Substitutions in a minibinder against ribosomal protein bL9

The site on large ribosomal subunit protein bL9 from Enterococcus faecalis mixes aromatic and aliphatic side chains with acids, lysines and amides. A binder must cover the nonpolar surface without stripping water from charged and polar groups that it cannot partner. The binder here is a helical protein of 80 residues. Every structure and binding outcome below comes from prediction rather than measurement.

Target sequence: MKVIFLQDVKGKGKKGDVKEVPTGYAQNFLIKNGYAKEANKGSMSALAGQKKAQEKHEAEVLAQAKEMQAFLEDEKTVVEIKAKAGEDSRLFGSIPSKQIAEALNKQYNVKLDKRKIELANPIRSLGYTNVPVKLHHEVTAKIKVHVVAE

Starting binder sequence: GESVDEIVIRLLRKYGAKDPEFQRAARRLERRLTRPGLSDAEFERQVERFARREGKMPEALVRFVMRLVRQQLREARERQ

Folding the sequences together gives this model.
């Protein structure tokens, strides 16, 4: 019996595999437990559609990350944050990733998960800081942050 | 509260904040976007044309801006 694996089955197949297996094993174990379904013209067509849709989705997610990288790294894209500082340009406080994410959203209407901002130390001085952000496992960008005196 | 044209213009003015020529062009775009009877499709075309011509934005940046515009238009329709 030809089956489509719906999940990984060690030693037998991986999710999405189409394989010929013994009919008793297919019916009494794989299909009964929902680990596979019978491969026929309809289920094969549905599987092909699902794979194509997943590939399209993954490509779109990557493309969107690259578009955001282009926006964040464009020379005109600057996230401005006003902060109180002393005469030596050191801030009285510090600027954490959360504040950067909020400022980006307010100024550019761009939502970014603050946990993706890779700021090892909060910003403690006036001026420009390039702040790394991991937009996708294949895409890292830098947010240009300009801290100015209040 | 903020309308889609206001959001788009604020974004574009912030993007080009230190460029007076860009700011003048953004002001002209604002007048075009606030005309009565402007369809969503014409709104998109006006913003995209501005990004390419006045903004001289590379293709990836144009696609980013247009994704934001379409999202804002969709959200505005859903609030009705």
């Amino acid at each position: 019996m030809k089956v489509i694996f719906l999940q990984d089955v060690k030693g037998k197949g991986k999710k999405g595999d189409v394989k010929e297996v013994p009919t008793g094993y297919a019916q009494n174990f794989l299909i009964k437990n929902g680990y596979a379904k019978e491969a026929n013209k309809g289920s094969m067509s549905a599987l092909a559609g699902q794979k194509k849709a997943q590939e399209k989705h993954e490509a779109e997610v990557l493309a969107q990350a690259k578009e955001m990288q282009a926006f964040l790294e464009d020379e005109k894209t600057v996230v401005e944050i006003k902060a109180k500082a002393g005469e030596d340009s050191r801030l009285f406080g510090s600027i954490p990733s959360k504040q950067i994410a909020e400022a980006l959203n307010k100024q550019y209407n761009v939502k970014l998960d603050k946990r993706k901002i890779e700021l090892a130390n909060p910003i403690r001085s006036l001026g420009y800081t390039n702040v790394p952000v991991k937009l996708h496992h294949e895409v890292t960008a830098k947010i240009k942050v300009h801290v100015v005196a209040e | 509260g903020e309308s889609v044209d206001e959001i788009v213009i604020r974004l574009l003015r912030k993007y080009g904040a230190k460029d007076p020529e860009f700011q003048r062009a953004a002001r002209r775009l604002e007048r075009r976007l606030t005309r009565p009877g402007l369809s969503d499709a014409e709104f998109e075309r006006q913003v995209e044309r501005f990004a390419r011509r006045e903004g001289k934005m590379p293709e990836a940046l144009v696609r980013f801006v247009m994704r934001l515009v379409r999202q804002q238009l969709r959200e505005a329709r859903e609030r009705q």

Each variant is compared with the baseline, the best design up to that point. All substitutions are in the binder, and target residues are labelled as such.

(1) Relative to the starting baseline, A60→L makes the predicted interaction much weaker. A60, in helix 4, only grazes target E67 and A70, and with leucine there is no reliable model of the complex. The larger side chain may not fit in these surroundings.

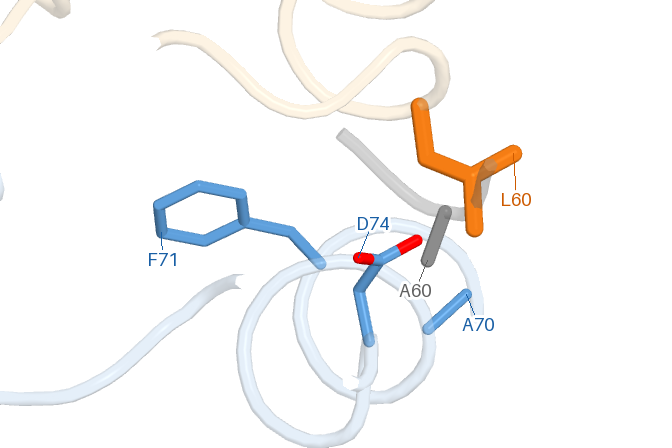
A60→L near target A70, F71 and D74, with the old binder overlaid on the new pose, the old side chain gray, the new one orange and target residues blue. Only one of the repeated predictions is pictured each time, with dashes for its possible hydrogen bonds; the text follows the consensus of the predictions, so the two can differ.

(2) According to the structural model, L11→W with Y15→D greatly decreases binding. In helix 1 of the baseline, L11 rests against target Y108, while Y15 lies against target D74 and K76 and hydrogen-bonds to the former. The variant cannot be placed with confidence, and this pair alone does not separate the two effects.

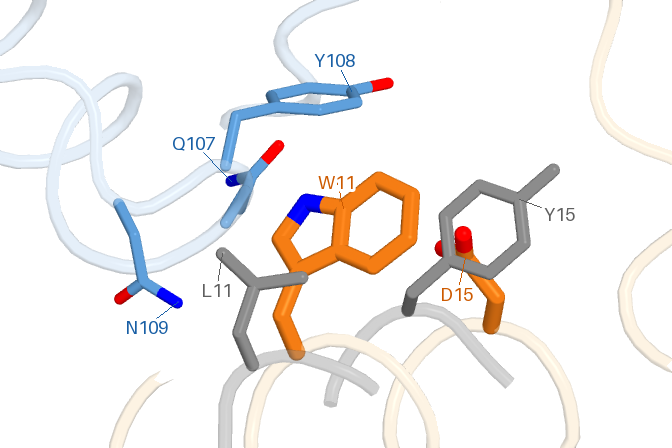
L11→W and Y15→D in overlay, with target Q107, Y108 and N109.

(3) On its own, Y15→D is a large loss for predicted binding. Again no dependable pose emerges, so this substitution suffices for a loss without the tryptophan. Aspartate removes the ring and brings a negative charge toward target D74, plausibly turning a hydrogen bond into repulsion.

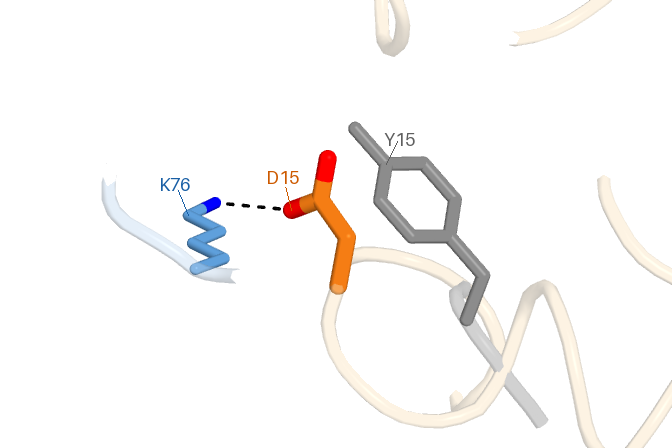
Y15→D in overlay, with target K76.

(4) Compared with the baseline, L61→V makes the modelled interaction much stronger. Both side chains sit in helix 4 against target F71 and D74, so the contacts do not explain the gain. The shorter valine may let the helix seat more comfortably while still covering the aromatic ring. V61 enters the baseline.

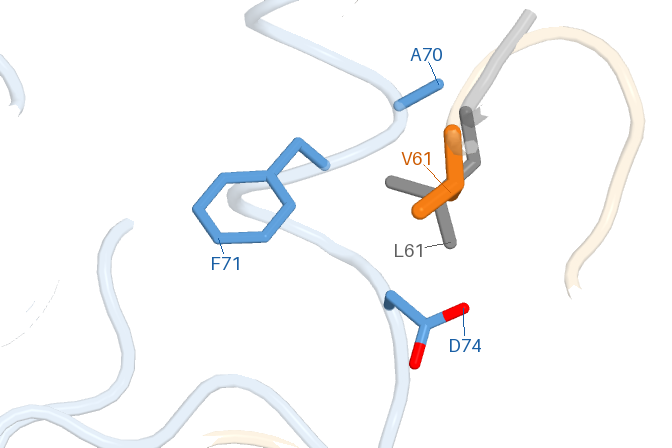
L61→V with target A70, F71 and D74.

(5) In the model, L68→Q leaves binding essentially unaffected. The helix 4 leucine leans on target N109, whereas glutamine hydrogen-bonds to it. The new bond may only repay the lost packing and the cost of dehydrating an amide. The baseline is unchanged.

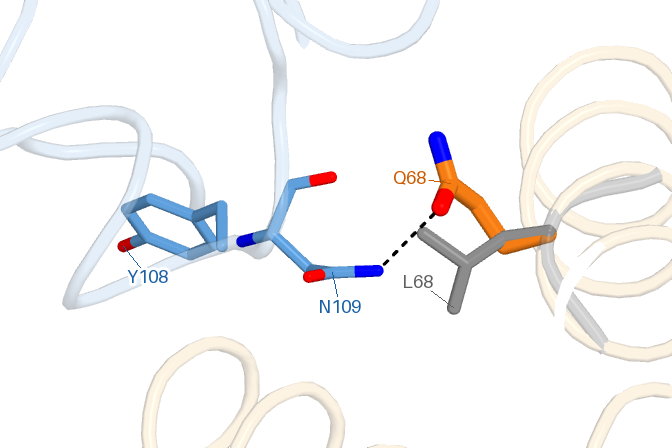
L68→Q with target Y108 and N109.

(6) R67→L amounts to a large loss for computed binding. The helix 4 arginine lies along target Q64 and forms a salt bridge with target E67. Leucine cannot pair with the acid and scarcely reaches the glutamine, which probably accounts for much of the loss. Helix 1 also rearranges: R10 changes hydrogen-bond partners and L11 leaves target Y108. R67 stays.

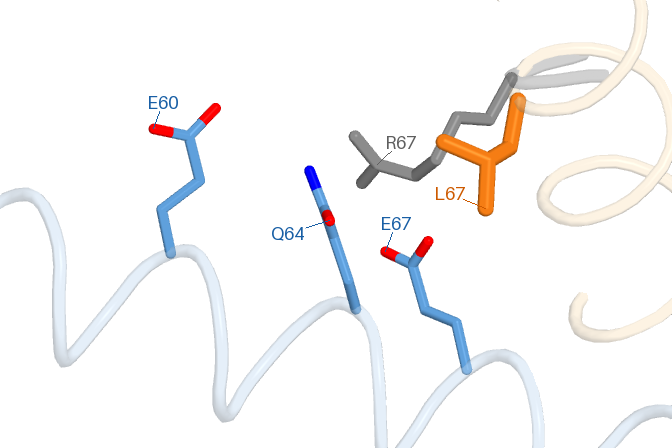
R67→L with target E60, Q64 and E67.

(7) Relative to the baseline, K18→L makes the predicted interaction weaker. Neither residue at this loop position holds a steady contact with the target, yet the pose shifts. I7 moves from target N109 to target Q107 and Y108, and R10 loses its bond to the backbone of target K106, which binder E2 now engages. The effect appears indirect, perhaps arising from the shape of the loop, and K18 is retained.

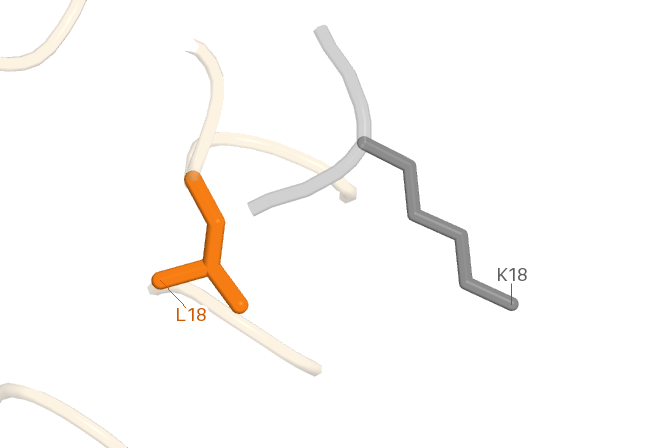
K18→L in overlay, with no target residue near enough to draw.

(8) According to the structural model, L68→Q with Q72→L slightly increases binding. Q68 replaces packing against target N109 with a hydrogen bond to its backbone. Position 72, a turn further along helix 4, only brushes that residue before and after. Since L68→Q alone is neutral, L72 seems to contribute, by itself or jointly with Q68, although its contacts do not show how. Both substitutions are carried forward.

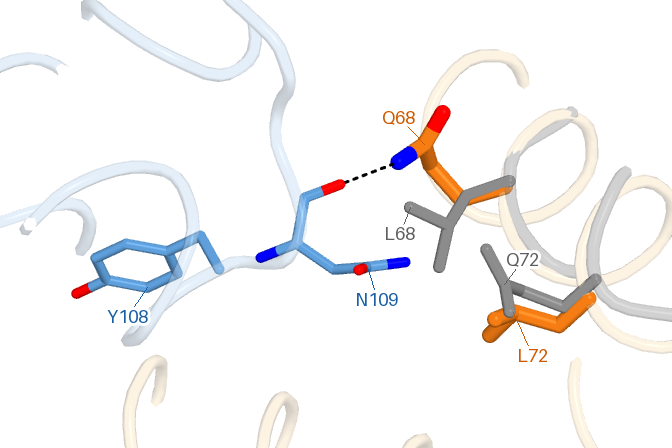
L68→Q and Q72→L with target Y108 and N109.

(9) By prediction, P58→Y is a large loss for binding. The loop proline makes only glancing contact with target D74, and the tyrosine variant has no trustworthy pose. Proline may set the backbone leading into helix 4, or the bulky ring may lack room. The baseline keeps P58.

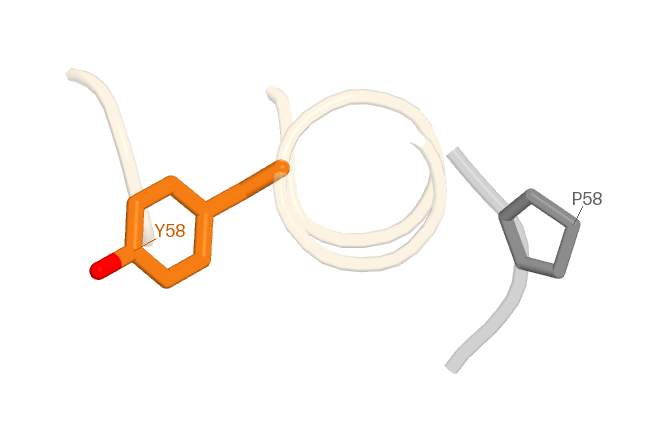
P58→Y in overlay, with no target residue near enough to draw.

(10) Against the baseline, L11→M makes the modelled interaction neither stronger nor weaker. Leucine contacts target Y108 and N109, while methionine keeps only the tyrosine. Elsewhere, binder E75 gains a salt bridge to target K111. A flexible side chain of similar size apparently covers the ring about as well, and L11 remains.

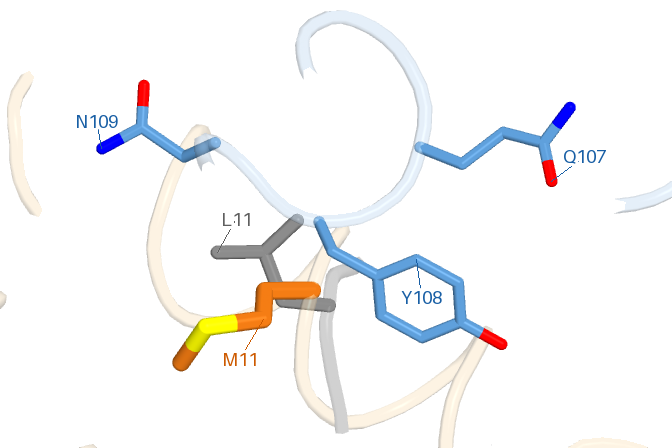
L11→M with target Q107, Y108 and N109.

(11) In the model, R10→H with Y15→D sharply decreases binding. The hydrogen bond from position 10 moves from the backbone of target K106 to that of target Q107. D15 gives up the tyrosine's contacts with target F71 and D74 and hardly meets target K76, which also loses its salt bridge to binder D19. K14 picks up target F71 and D74, evidently without compensating. Y15→D is already damaging alone, so the histidine's share is unknown. Neither is kept.

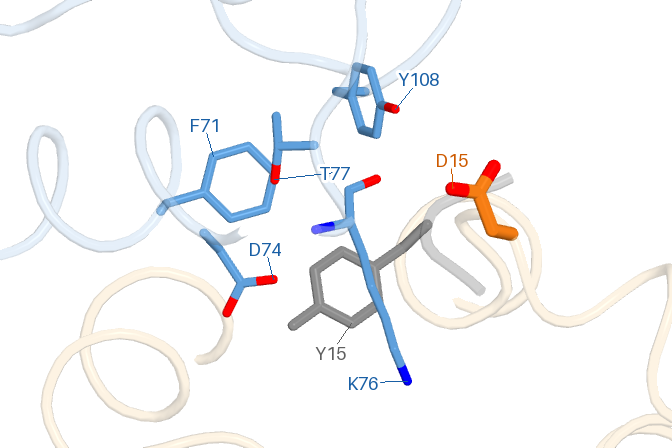
Y15→D with target F71, D74, K76, T77 and Y108.

(12) E75→W registers as a large loss for predicted binding. E75, late in helix 4, has only marginal contact with target K111, and the tryptophan variant yields no reliable complex. So slight a contact does not readily explain the result, though an acid probably suits the nearby lysine better than a large nonpolar ring does. E75 is retained.

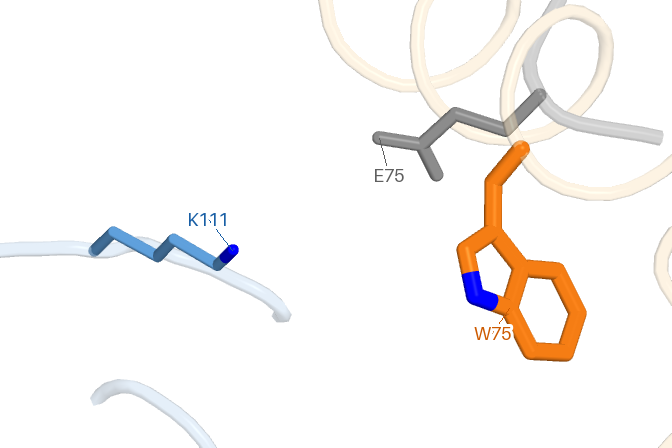
E75→W with target K111.

(13) Relative to the baseline, Y15→Q with L72→S makes the computed interaction weaker. Q15 still lies against target K76 and hydrogen-bonds to target T77, but it loses target F71 and D74. S72 gains a hydrogen bond to target N109, while the salt bridge from binder D19 to target K76 disappears. Loss of the ring is a likely cause, consistent with the aspartate variants, but neither substitution is isolated. The baseline stands.

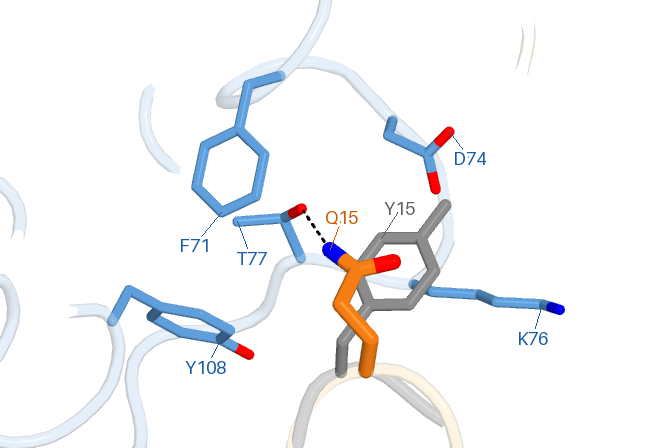
Y15→Q with target F71, D74, K76, T77 and Y108.

(14) According to the structural model, L11→Q leaves binding about the same. Glutamine preserves the leucine's packing against target Y108 and N109 and adds a hydrogen bond to the backbone of target Y108. Together with the methionine result, this suggests that a medium-sized side chain serves here whether polar or not. The baseline keeps L11.

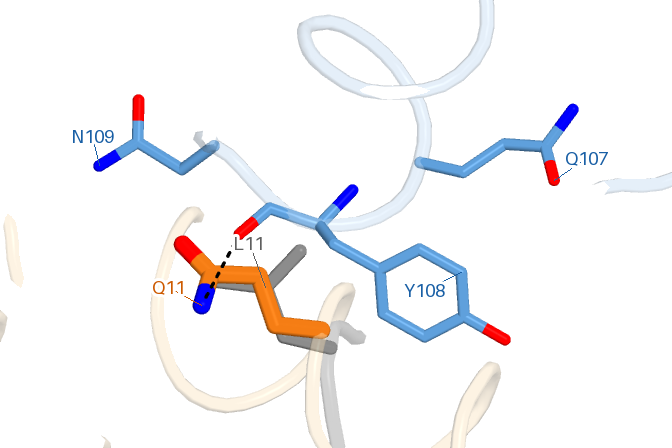
L11→Q with target Q107, Y108 and N109.

(15) On the present baseline, A60→L is a slight gain for predicted binding. Where alanine only skims target E67 and A70, leucine settles against target A70, and binder R67 gains a salt bridge to target E60. Unlike variant 1, this design carries V61, Q68 and L72. The smaller neighbour at 61 may make room for the leucine, although no variant tests that separately. L60 is carried forward.

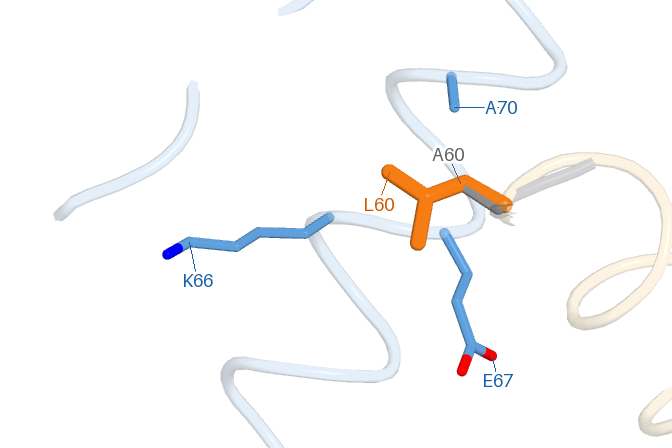
A60→L with target K66, E67 and A70.

(16) Compared with the baseline, F64→Y makes the modelled interaction neither stronger nor weaker. Both rings project from helix 4 onto target E67, M68 and F71, but tyrosine loses target V110. The R67 salt bridge to target E60 and the Q68 bond to the backbone of target N109 also lapse. The preserved ring packing may matter more than these contacts. F64 stays.

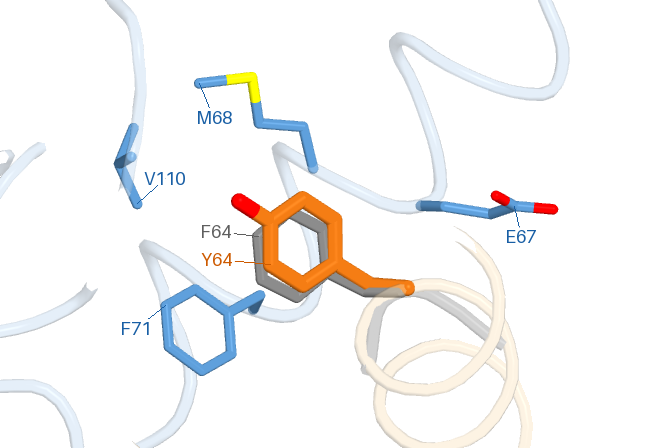
F64→Y with target E67, M68, F71 and V110.

The best design overall is variant 15, which carries A60→L, L61→V, L68→Q and Q72→L. Its interface is modelled with confidence, and its predicted binding is much stronger than that of the starting design.

Final binder sequence: GESVDEIVIRLLRKYGAKDPEFQRAARRLERRLTRPGLSDAEFERQVERFARREGKMPELVVRFVMRQVRQLLREARERQ

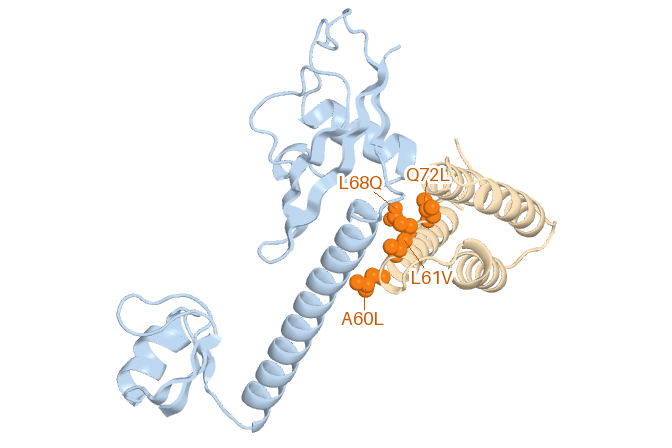
The final complex, with the target pale blue, the binder pale orange and the side chains that differ from the start as orange spheres.

The predictions favor a binder that covers the surface around target F71 from two helices. Helix 4 supplies an aromatic ring at 64, either phenylalanine or tyrosine, and a compact valine at 61, the only substitution giving a large predicted gain. Leucine at 60 adds a little against target A70 when V61, Q68 and L72 are present, but it is strongly disfavored in the starting design. Helix 1 supplies tyrosine at 15, which combines ring packing with a hydrogen bond to target D74.

Around this centre, the favored design pairs R67 with target E60 and E67, and D19 with target K76, while R10 and Q68 bond to the target backbone. Position 11 accepts leucine, methionine or glutamine, and an added hydrogen bond there or at 68 brings no clear gain alone. The predictions argue against aspartate and probably glutamine at 15, against leucine in place of R67 or K18, and against bulky aromatics at 58 and 75, even though the original residues at those two positions scarcely meet the target.